Interviewer: What surface of the target does this antibody Fv cover?

Designer: It covers several strands and an adjoining loop of bS6, a protein of the bacterial small ribosomal subunit. All the structures and outcomes here are computed predictions, untested by experiment.

Interviewer: The target sequence is: MAGEVRDYEMVYILRPDLDEEGRRAKIAKVQQIIESEEGTVQTTDEWGTRILAYEIDHFREGYYVLVTFALPADRVRKVEERLAMDDALLRYQTVRVSKN

The starting heavy and light chains are: VH: EVQLVESGAEVKKPGSSVKVSCKASGDSSLVSELSWVRQAPGQGLEWMGGIFKFYDKINYAQKFQGRVTITADESTSTAYMELSSLRSEDTAVYYCARAILGFDRVRGELIVIAVWGQGTTVTVSS VL: QSALTQPASVSGSLGQSVTISCTGSSSNIGGSYIVSWYQQHPGKAPNLMIYDDIRASGVSNRFSGSKSGNTASLTISGLQAEDEADYYCSSIDSNYQHVFGGGTKLTVL

The two are predicted to dock like this:
């Protein structure tokens, strides 16, 4: 159902040139965006800096974060629209966790 | 599940162009990562290029640079490959194939050509 | 000529195991780039079998992949008649080009 709460995983990639305070702020902001759309963040797992498969905005590296969360399915687009507004997020991909 | 359906077979004269279409069904994200691969009779697989939306890139194989154009129409979930200045050696089966972008902690990113269309036979003869 | 070298053919008897090699360079297999393996029966589109050491959905556990240095290997155990096909390895190189090996024809005796 469109408004049914589902489980999701998102990998997002932060600019590598953020300092520690900036990085903390962006990770917190992603969590706040999910929660403001009636979601619940379950885990946040920082993978750290990795070499990108393709260069993005002249960066060859990015800081990878995996977040897992529950969210009403009809709110996923809104979350992604808000993420797209932040230049510190190079890329993101949301995948629904399969349940049968 | 994603299914990719390509346009029908084409017979072309040397010097002309061909445009092959690839329509996705059962998935709303076809055009995000899509490759074109060809196979001449009795020969192996040859990557021609692809769209990699996650990276905001359209990437072409160096061999086909200048002759191939890859485009997509998201409203119809259809991608296109156009090959110009055809020669007899362009006779081949042309596949569209969806690349899957995966992530894991160790590798970061994985790009894998995973789902293939049925192929379009293009014959170039006088 | 392919950037990835495969033997032109391999053969094995029913029930045995075979290994197909794929040799590249530090700019592809030897780097951080994964190797994928495809099976192609005559007149059919290729099917993904293995990416890195992971089997694609629905692929029998008789198929396994590994790599060491610049060489990747596809191993097929318990050979069955349906395994007779062409097999291709593939990787991305450091110039973001997707490359395929020349292909290996597997004959099941």
């Amino acid at each position: 159902m469109a408004g049914e709460v589902r489980d999701y995983e998102m990998v997002y990639i932060l600019r590598p040139d953020l300092d520690e305070e900036g990085r903390r702020a962006k990770i917190a902001k992603v969590q706040q965006i999910i929660e403001s759309e009636e979601g619940t963040v379950q885990t946040t797992d920082e993978w750290g800096t990795r070499i990108l498969a393709y260069e993005i905005d002249h960066f060859r590296e990015g800081y990878y974060v995996l977040v897992t969360f529950a969210l009403p399915a009809d709110r996923v687009r809104k979350v992604e629209e808000r993420l797209a507004m932040d230049d510190a997020l190079l890329r993101y991909q949301t995948v629904r966790v399969s349940k049968n | 599940e994603v299914q990719l359906v390509e346009s029908g077979a084409e017979v072309k004269k040397p010097g002309s162009s061909v445009k092959v279409s690839c329509k996705a069904s059962g998935d709303s994200s076809l055009v995000s990562e899509l490759s074109w691969v060809r196979q001449a009779p009795g020969q192996g697989l040859e990557w021609m290029g692809g769209i990699f939306k996650f990276y905001d890139k359209i990437n072409y194989a160096q061999k086909f640079q200048g002759r191939v154009t890859i485009t997509a129409d998201e409203s119809t979930s259809t991608a296109y490959m156009e090959l110009s200045s055809l020669r007899s050696e362009d006779t081949a089966v042309y596949y569209c194939a969806r690349a899957i972008l995966g992530f894991d902690r160790v590798r970061g990113e994985l790009i894998v050509i995973a789902v293939w269309g049925q192929g379009t036979t293009v014959t170039v003869s006088s | 000529q392919s950037a990835l070298t495969q033997p032109a053919s391999v053969s094995g008897s029913l029930g045995q195991s075979v290994t197909i090699s794929c040799t590249g360079s530090s700019s592809n297999i030897g780097g951080s780039y994964i190797v994928s393996w495809y099976q192609q029966h005559p007149g059919k589109a290729p099917n993904l079998m293995i990416y890195d050491d992971i089997r694609a959905s629905g692929v029998s556990n008789r198929f396994s992949g590994s790599k060491s240095g610049n060489t990747a290997s596809l191993t097929i155990s318990g050979l069955q008649a349906e395994d007779e096909a062409d097999y291709y390895c593939s990787s991305i190189d450091s110039n973001y080009q997707h490359v395929f090996g020349g292909g290996t024809k597997l004959t099941v005796l």

Numbering is sequential along each chain. How does binding shift, if at all, with heavy Y55→K?

Designer: It shifts downward in the prediction. This CDR-H2 tyrosine lies against target A53, Y54 and I56, and the mutant has no reliable pose. A flexible, charged lysine probably suits that largely nonpolar patch poorly.

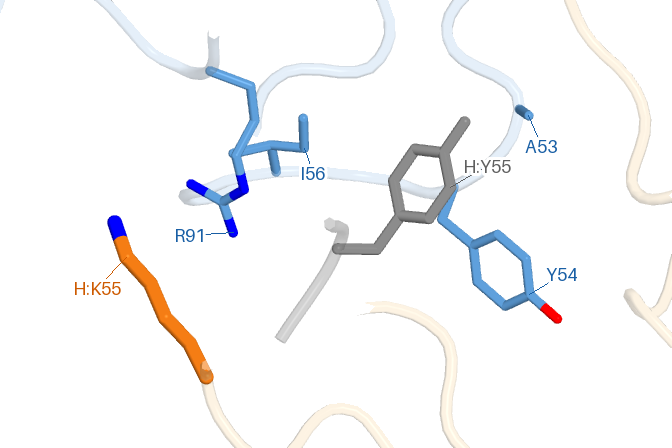
Heavy Y55→K is overlaid on the earlier pose, with the old side chain gray, the new one orange, and target A53, Y54, I56 and R91 blue. In every panel, a dashed line is a polar contact in that particular model; a bond that most other predictions lack is treated as absent in the text.

Interviewer: Is light Y96→M expected to increase affinity?

Designer: No, little change is expected. Methionine in CDR-L3 rests on target A53 and Y54 as tyrosine does, so its bulk seems an adequate substitute. The starting design remains the incumbent, our best so far.

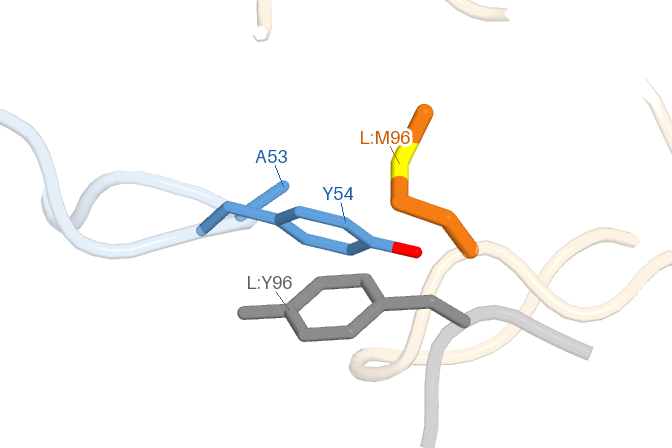
Light Y96→M is shown in the mutant's pose with target A53 and Y54.

Interviewer: Does heavy F103→N hurt binding?

Designer: Yes, it hurts predicted binding. This CDR-H3 ring sits among V11, W47, Y64 and Q93 on the target's strands. With asparagine the binder cannot be placed confidently, probably because a small polar amide cannot replace that hydrophobic packing.

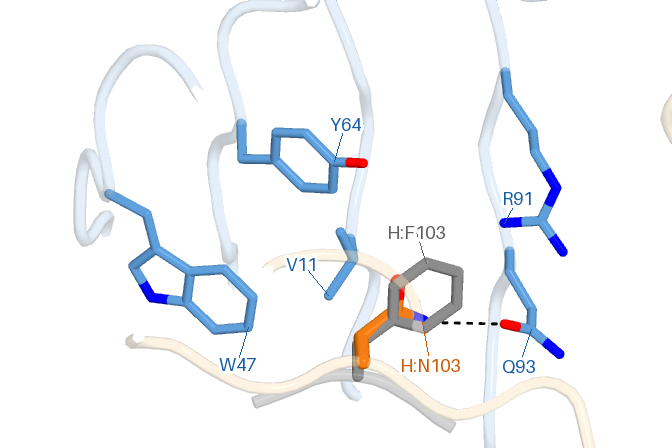
Heavy F103→N is shown with target V11, W47, Y64, R91 and Q93.

Interviewer: How does binding shift with heavy F103→V?

Designer: The modelled shift is downward. Valine is hydrophobic, yet it too leaves the pose uncertain. Together, these mutants suggest that spanning the patch takes the ring's size and flat shape.

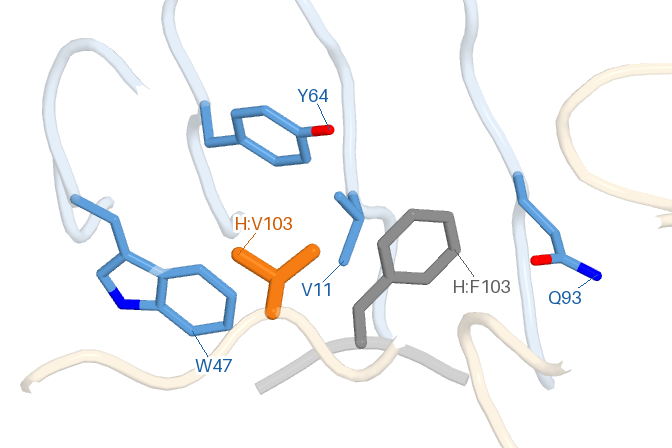
Heavy F103→V is shown with target V11, W47, Y64 and Q93.

Interviewer: Is heavy I111→L expected to increase affinity?

Designer: Yes, a large increase is expected, and this mutant becomes the incumbent. Both side chains contact target A53 and Y54 from CDR-H3, while heavy E109 trades packing against target Y64 for L52. Leucine branches farther from the backbone and may fit more comfortably, though the contacts alone don't explain so large a gain.

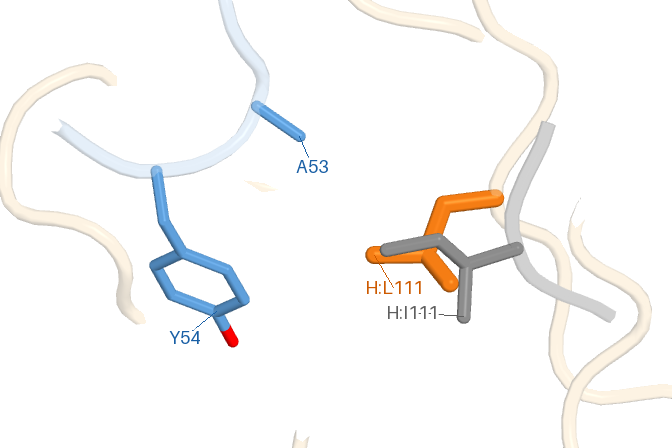
Heavy I111→L is shown with target A53 and Y54.

Interviewer: Does adding heavy F54→T hurt binding?

Designer: No, it is predicted to help, so the incumbent now carries both swaps. In CDR-H2, phenylalanine touches target I13 and R91, whereas threonine touches only R91. Backbone hydrogen bonds from heavy positions 54 and 55 to that arginine disappear.

Meanwhile, heavy E109 gives up its contact with target L52 and its hydrogen bond to the A53 backbone, and gains packing and a salt bridge with target R91. The smaller residue may leave room for those charges to pair.

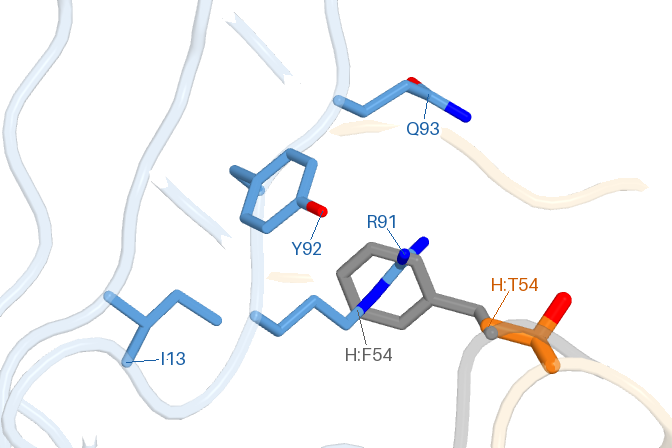
Heavy F54→T is shown with target I13, R91, Y92 and Q93.

Interviewer: Which way, if either, does heavy Y55→F move binding?

Designer: Downward, the prediction says. The ring keeps target A53 and Y54 but exchanges I56 for R91. Heavy L111 loses target A53 and light I92 loses target Y54, although heavy E109 gains contacts. The tyrosine hydroxyl may help seat the ring and its neighbours against the loop.

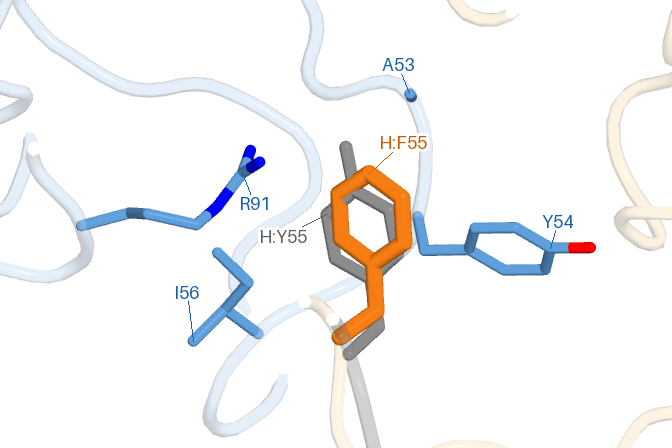
Heavy Y55→F is shown with target A53, Y54, I56 and R91.

Interviewer: Should we expect higher affinity from light S32→G?

Designer: No, essentially no change is expected, and the incumbent stays. Serine and glycine both merely graze target I51 from CDR-L1, so the hydroxyl seems to contribute little.

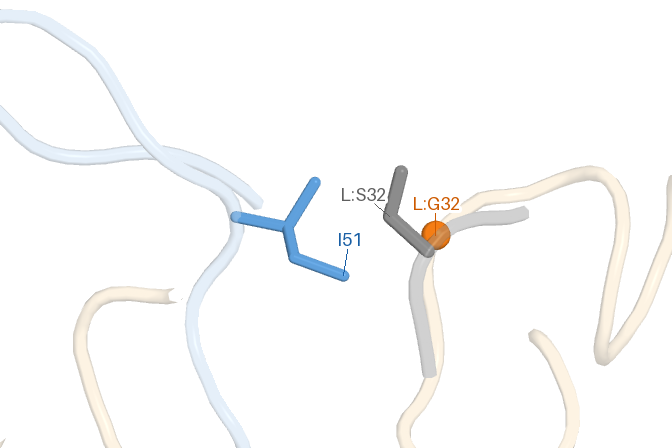
Light S32→G is shown with target I51.

Interviewer: Does light Y96→N hurt binding?

Designer: Yes, computed binding weakens. In the incumbent, this tyrosine lies against target A53, Y54, E55 and R60. Asparagine keeps Y54 and E55, including a hydrogen bond to the E55 backbone, but loses the other packing and its own backbone's bond to Y54. New hydrogen bonds from heavy E109 and light Y33 apparently cannot make up for the lost coverage.

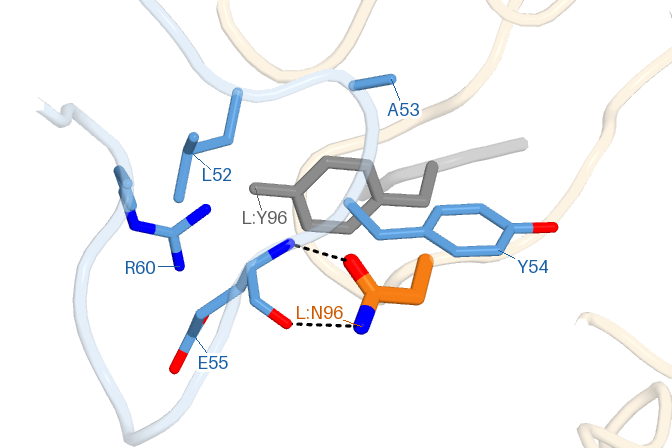
Light Y96→N is shown with target L52, A53, Y54, E55 and R60.

Interviewer: Can you tell me how binding shifts with heavy G108→K?

Designer: It shifts sharply downward in the prediction. This CDR-H3 glycine only brushes target R50 and Y64, yet the mutant has no dependable pose. The loop may need a backbone shape that glycine allows, or lysine may crowd the site and repel target R50.

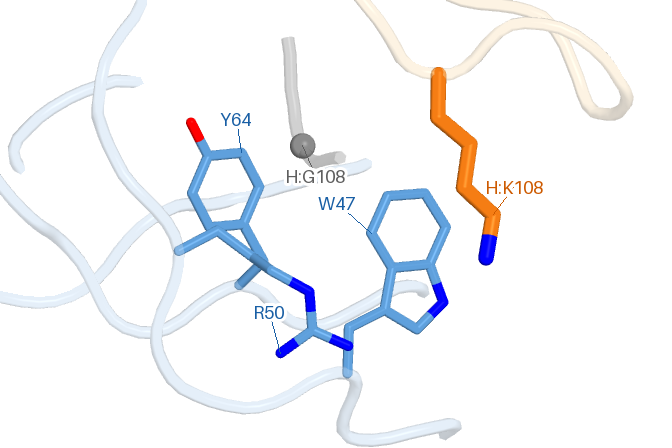
Heavy G108→K is overlaid on the earlier pose with target W47, R50 and Y64.

Interviewer: Is heavy Y55→R expected to raise affinity?

Designer: No, a large decrease is expected. Tyrosine's packing against target A53, Y54 and I56 gives way to an uncertain placement. As with lysine, a long, positively charged side chain seems mismatched here.

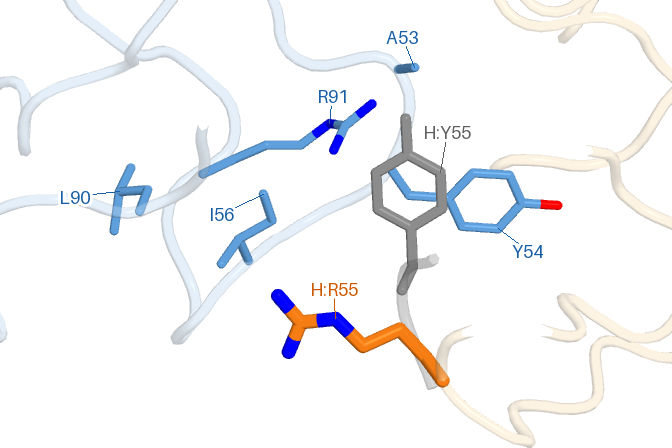
Heavy Y55→R is overlaid on the earlier pose with target A53, Y54, I56, L90 and R91.

Interviewer: Does heavy R105→Q hurt binding?

Designer: Yes, predicted binding suffers badly. This CDR-H3 arginine forms a salt bridge with target D45, lies against W47 and hydrogen bonds through its backbone to R50. Glutamine is shorter and neutral, which plausibly explains why no convincing pose emerges.

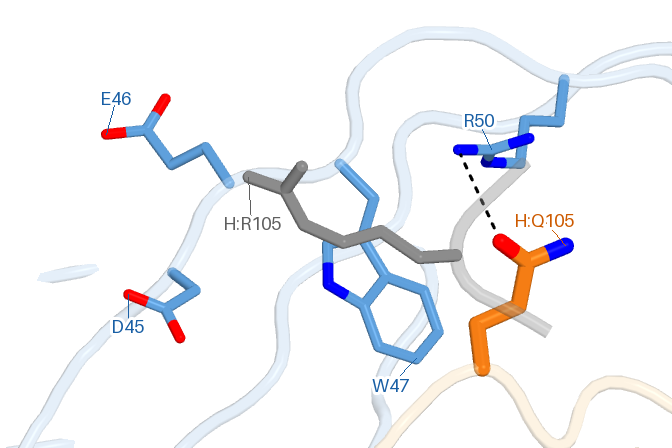
Heavy R105→Q is shown with target D45, E46, W47 and R50.

Interviewer: How does binding respond to heavy F52→G?

Designer: It falls steeply in the model. This CDR-H2 phenylalanine meets target Y54, and with glycine the binder's position is unresolved. Removing the ring probably leaves a gap and may also loosen the binder's loop.

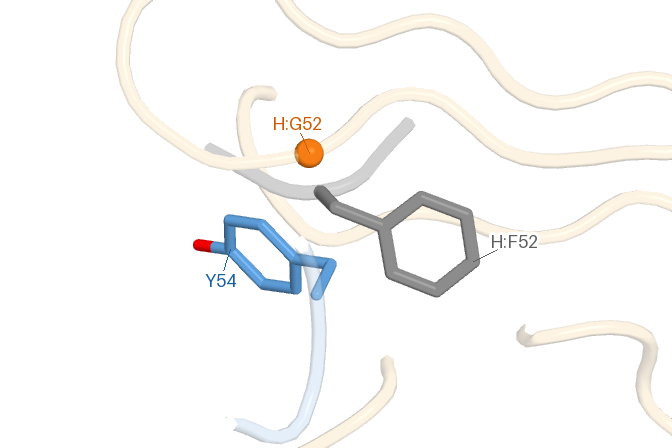
Heavy F52→G is shown with target Y54.

Interviewer: Is an increase in affinity expected from heavy R107→L?

Designer: No, it is expected to stay about level, so the incumbent holds. This CDR-H3 arginine only skims target R50 and I51, and leucine makes no consistent contact. Light I92 also loses its contact with target Y54, at no evident cost.

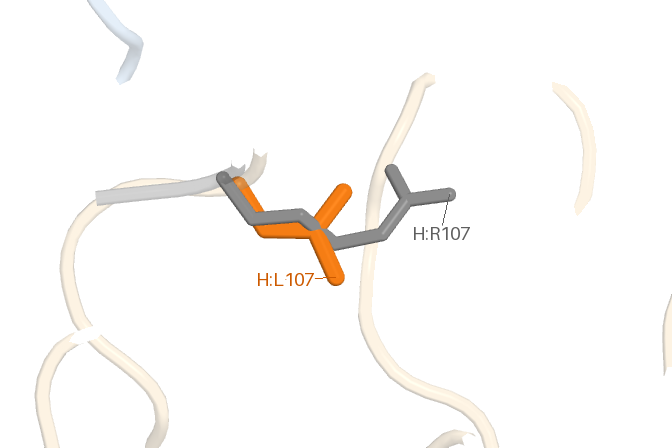
Heavy R107→L is shown with no target residue close enough to draw.

Interviewer: Does heavy R107→K hurt binding?

Designer: No, predicted binding is essentially unchanged, and the swap is not kept. Lysine retains the charge but finds no lasting partner on the target. Since leucine fares similarly, charge seems unimportant here.

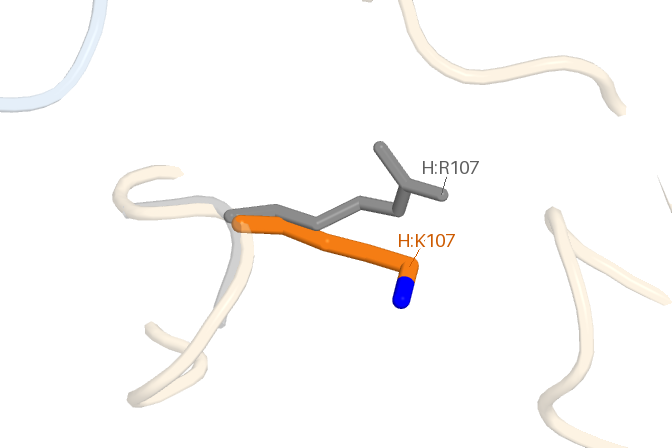
Heavy R107→K is shown with no target residue close enough to draw.

Interviewer: Which design ranks highest overall?

Designer: The one carrying heavy I111→L/F54→T. It is predicted to bind far better than the start, with moderate confidence in its interface. Its sequences are: VH: EVQLVESGAEVKKPGSSVKVSCKASGDSSLVSELSWVRQAPGQGLEWMGGIFKTYDKINYAQKFQGRVTITADESTSTAYMELSSLRSEDTAVYYCARAILGFDRVRGELLVIAVWGQGTTVTVSS VL: QSALTQPASVSGSLGQSVTISCTGSSSNIGGSYIVSWYQQHPGKAPNLMIYDDIRASGVSNRFSGSKSGNTASLTISGLQAEDEADYYCSSIDSNYQHVFGGGTKLTVL

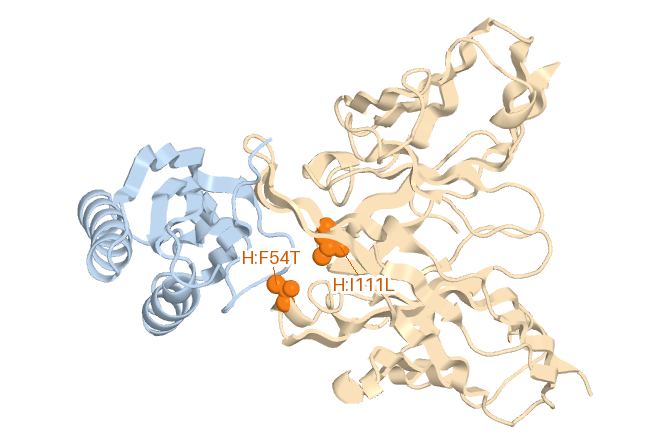
The whole complex shows the target in pale blue, the binder in pale orange, and heavy I111→L/F54→T as orange spheres.

Interviewer: What does this target want from a binder?

Designer: On the strands, the predictions favor a large aromatic at heavy 103 against target V11, W47, Y64 and Q93, and arginine at heavy 105 to pair with target D45. They prefer threonine to phenylalanine at heavy 54, perhaps because it lets heavy E109 reach target R91.

Around the target loop at A53 and Y54, they favor close hydrophobic packing: phenylalanine at heavy 52, tyrosine at heavy 55 and leucine at heavy 111. Light 96 appears to need bulk, though methionine is compared with tyrosine only in the starting design. Light 32 and heavy 107 tolerate the swaps tried.

The predictions argue against putting a positive charge at heavy 55 or removing its hydroxyl, against small residues at heavy 52, heavy 103 or light 96, and against neutralizing heavy 105. They also favor keeping glycine at heavy 108, where lysine is costly even though the original residue hardly meets the target.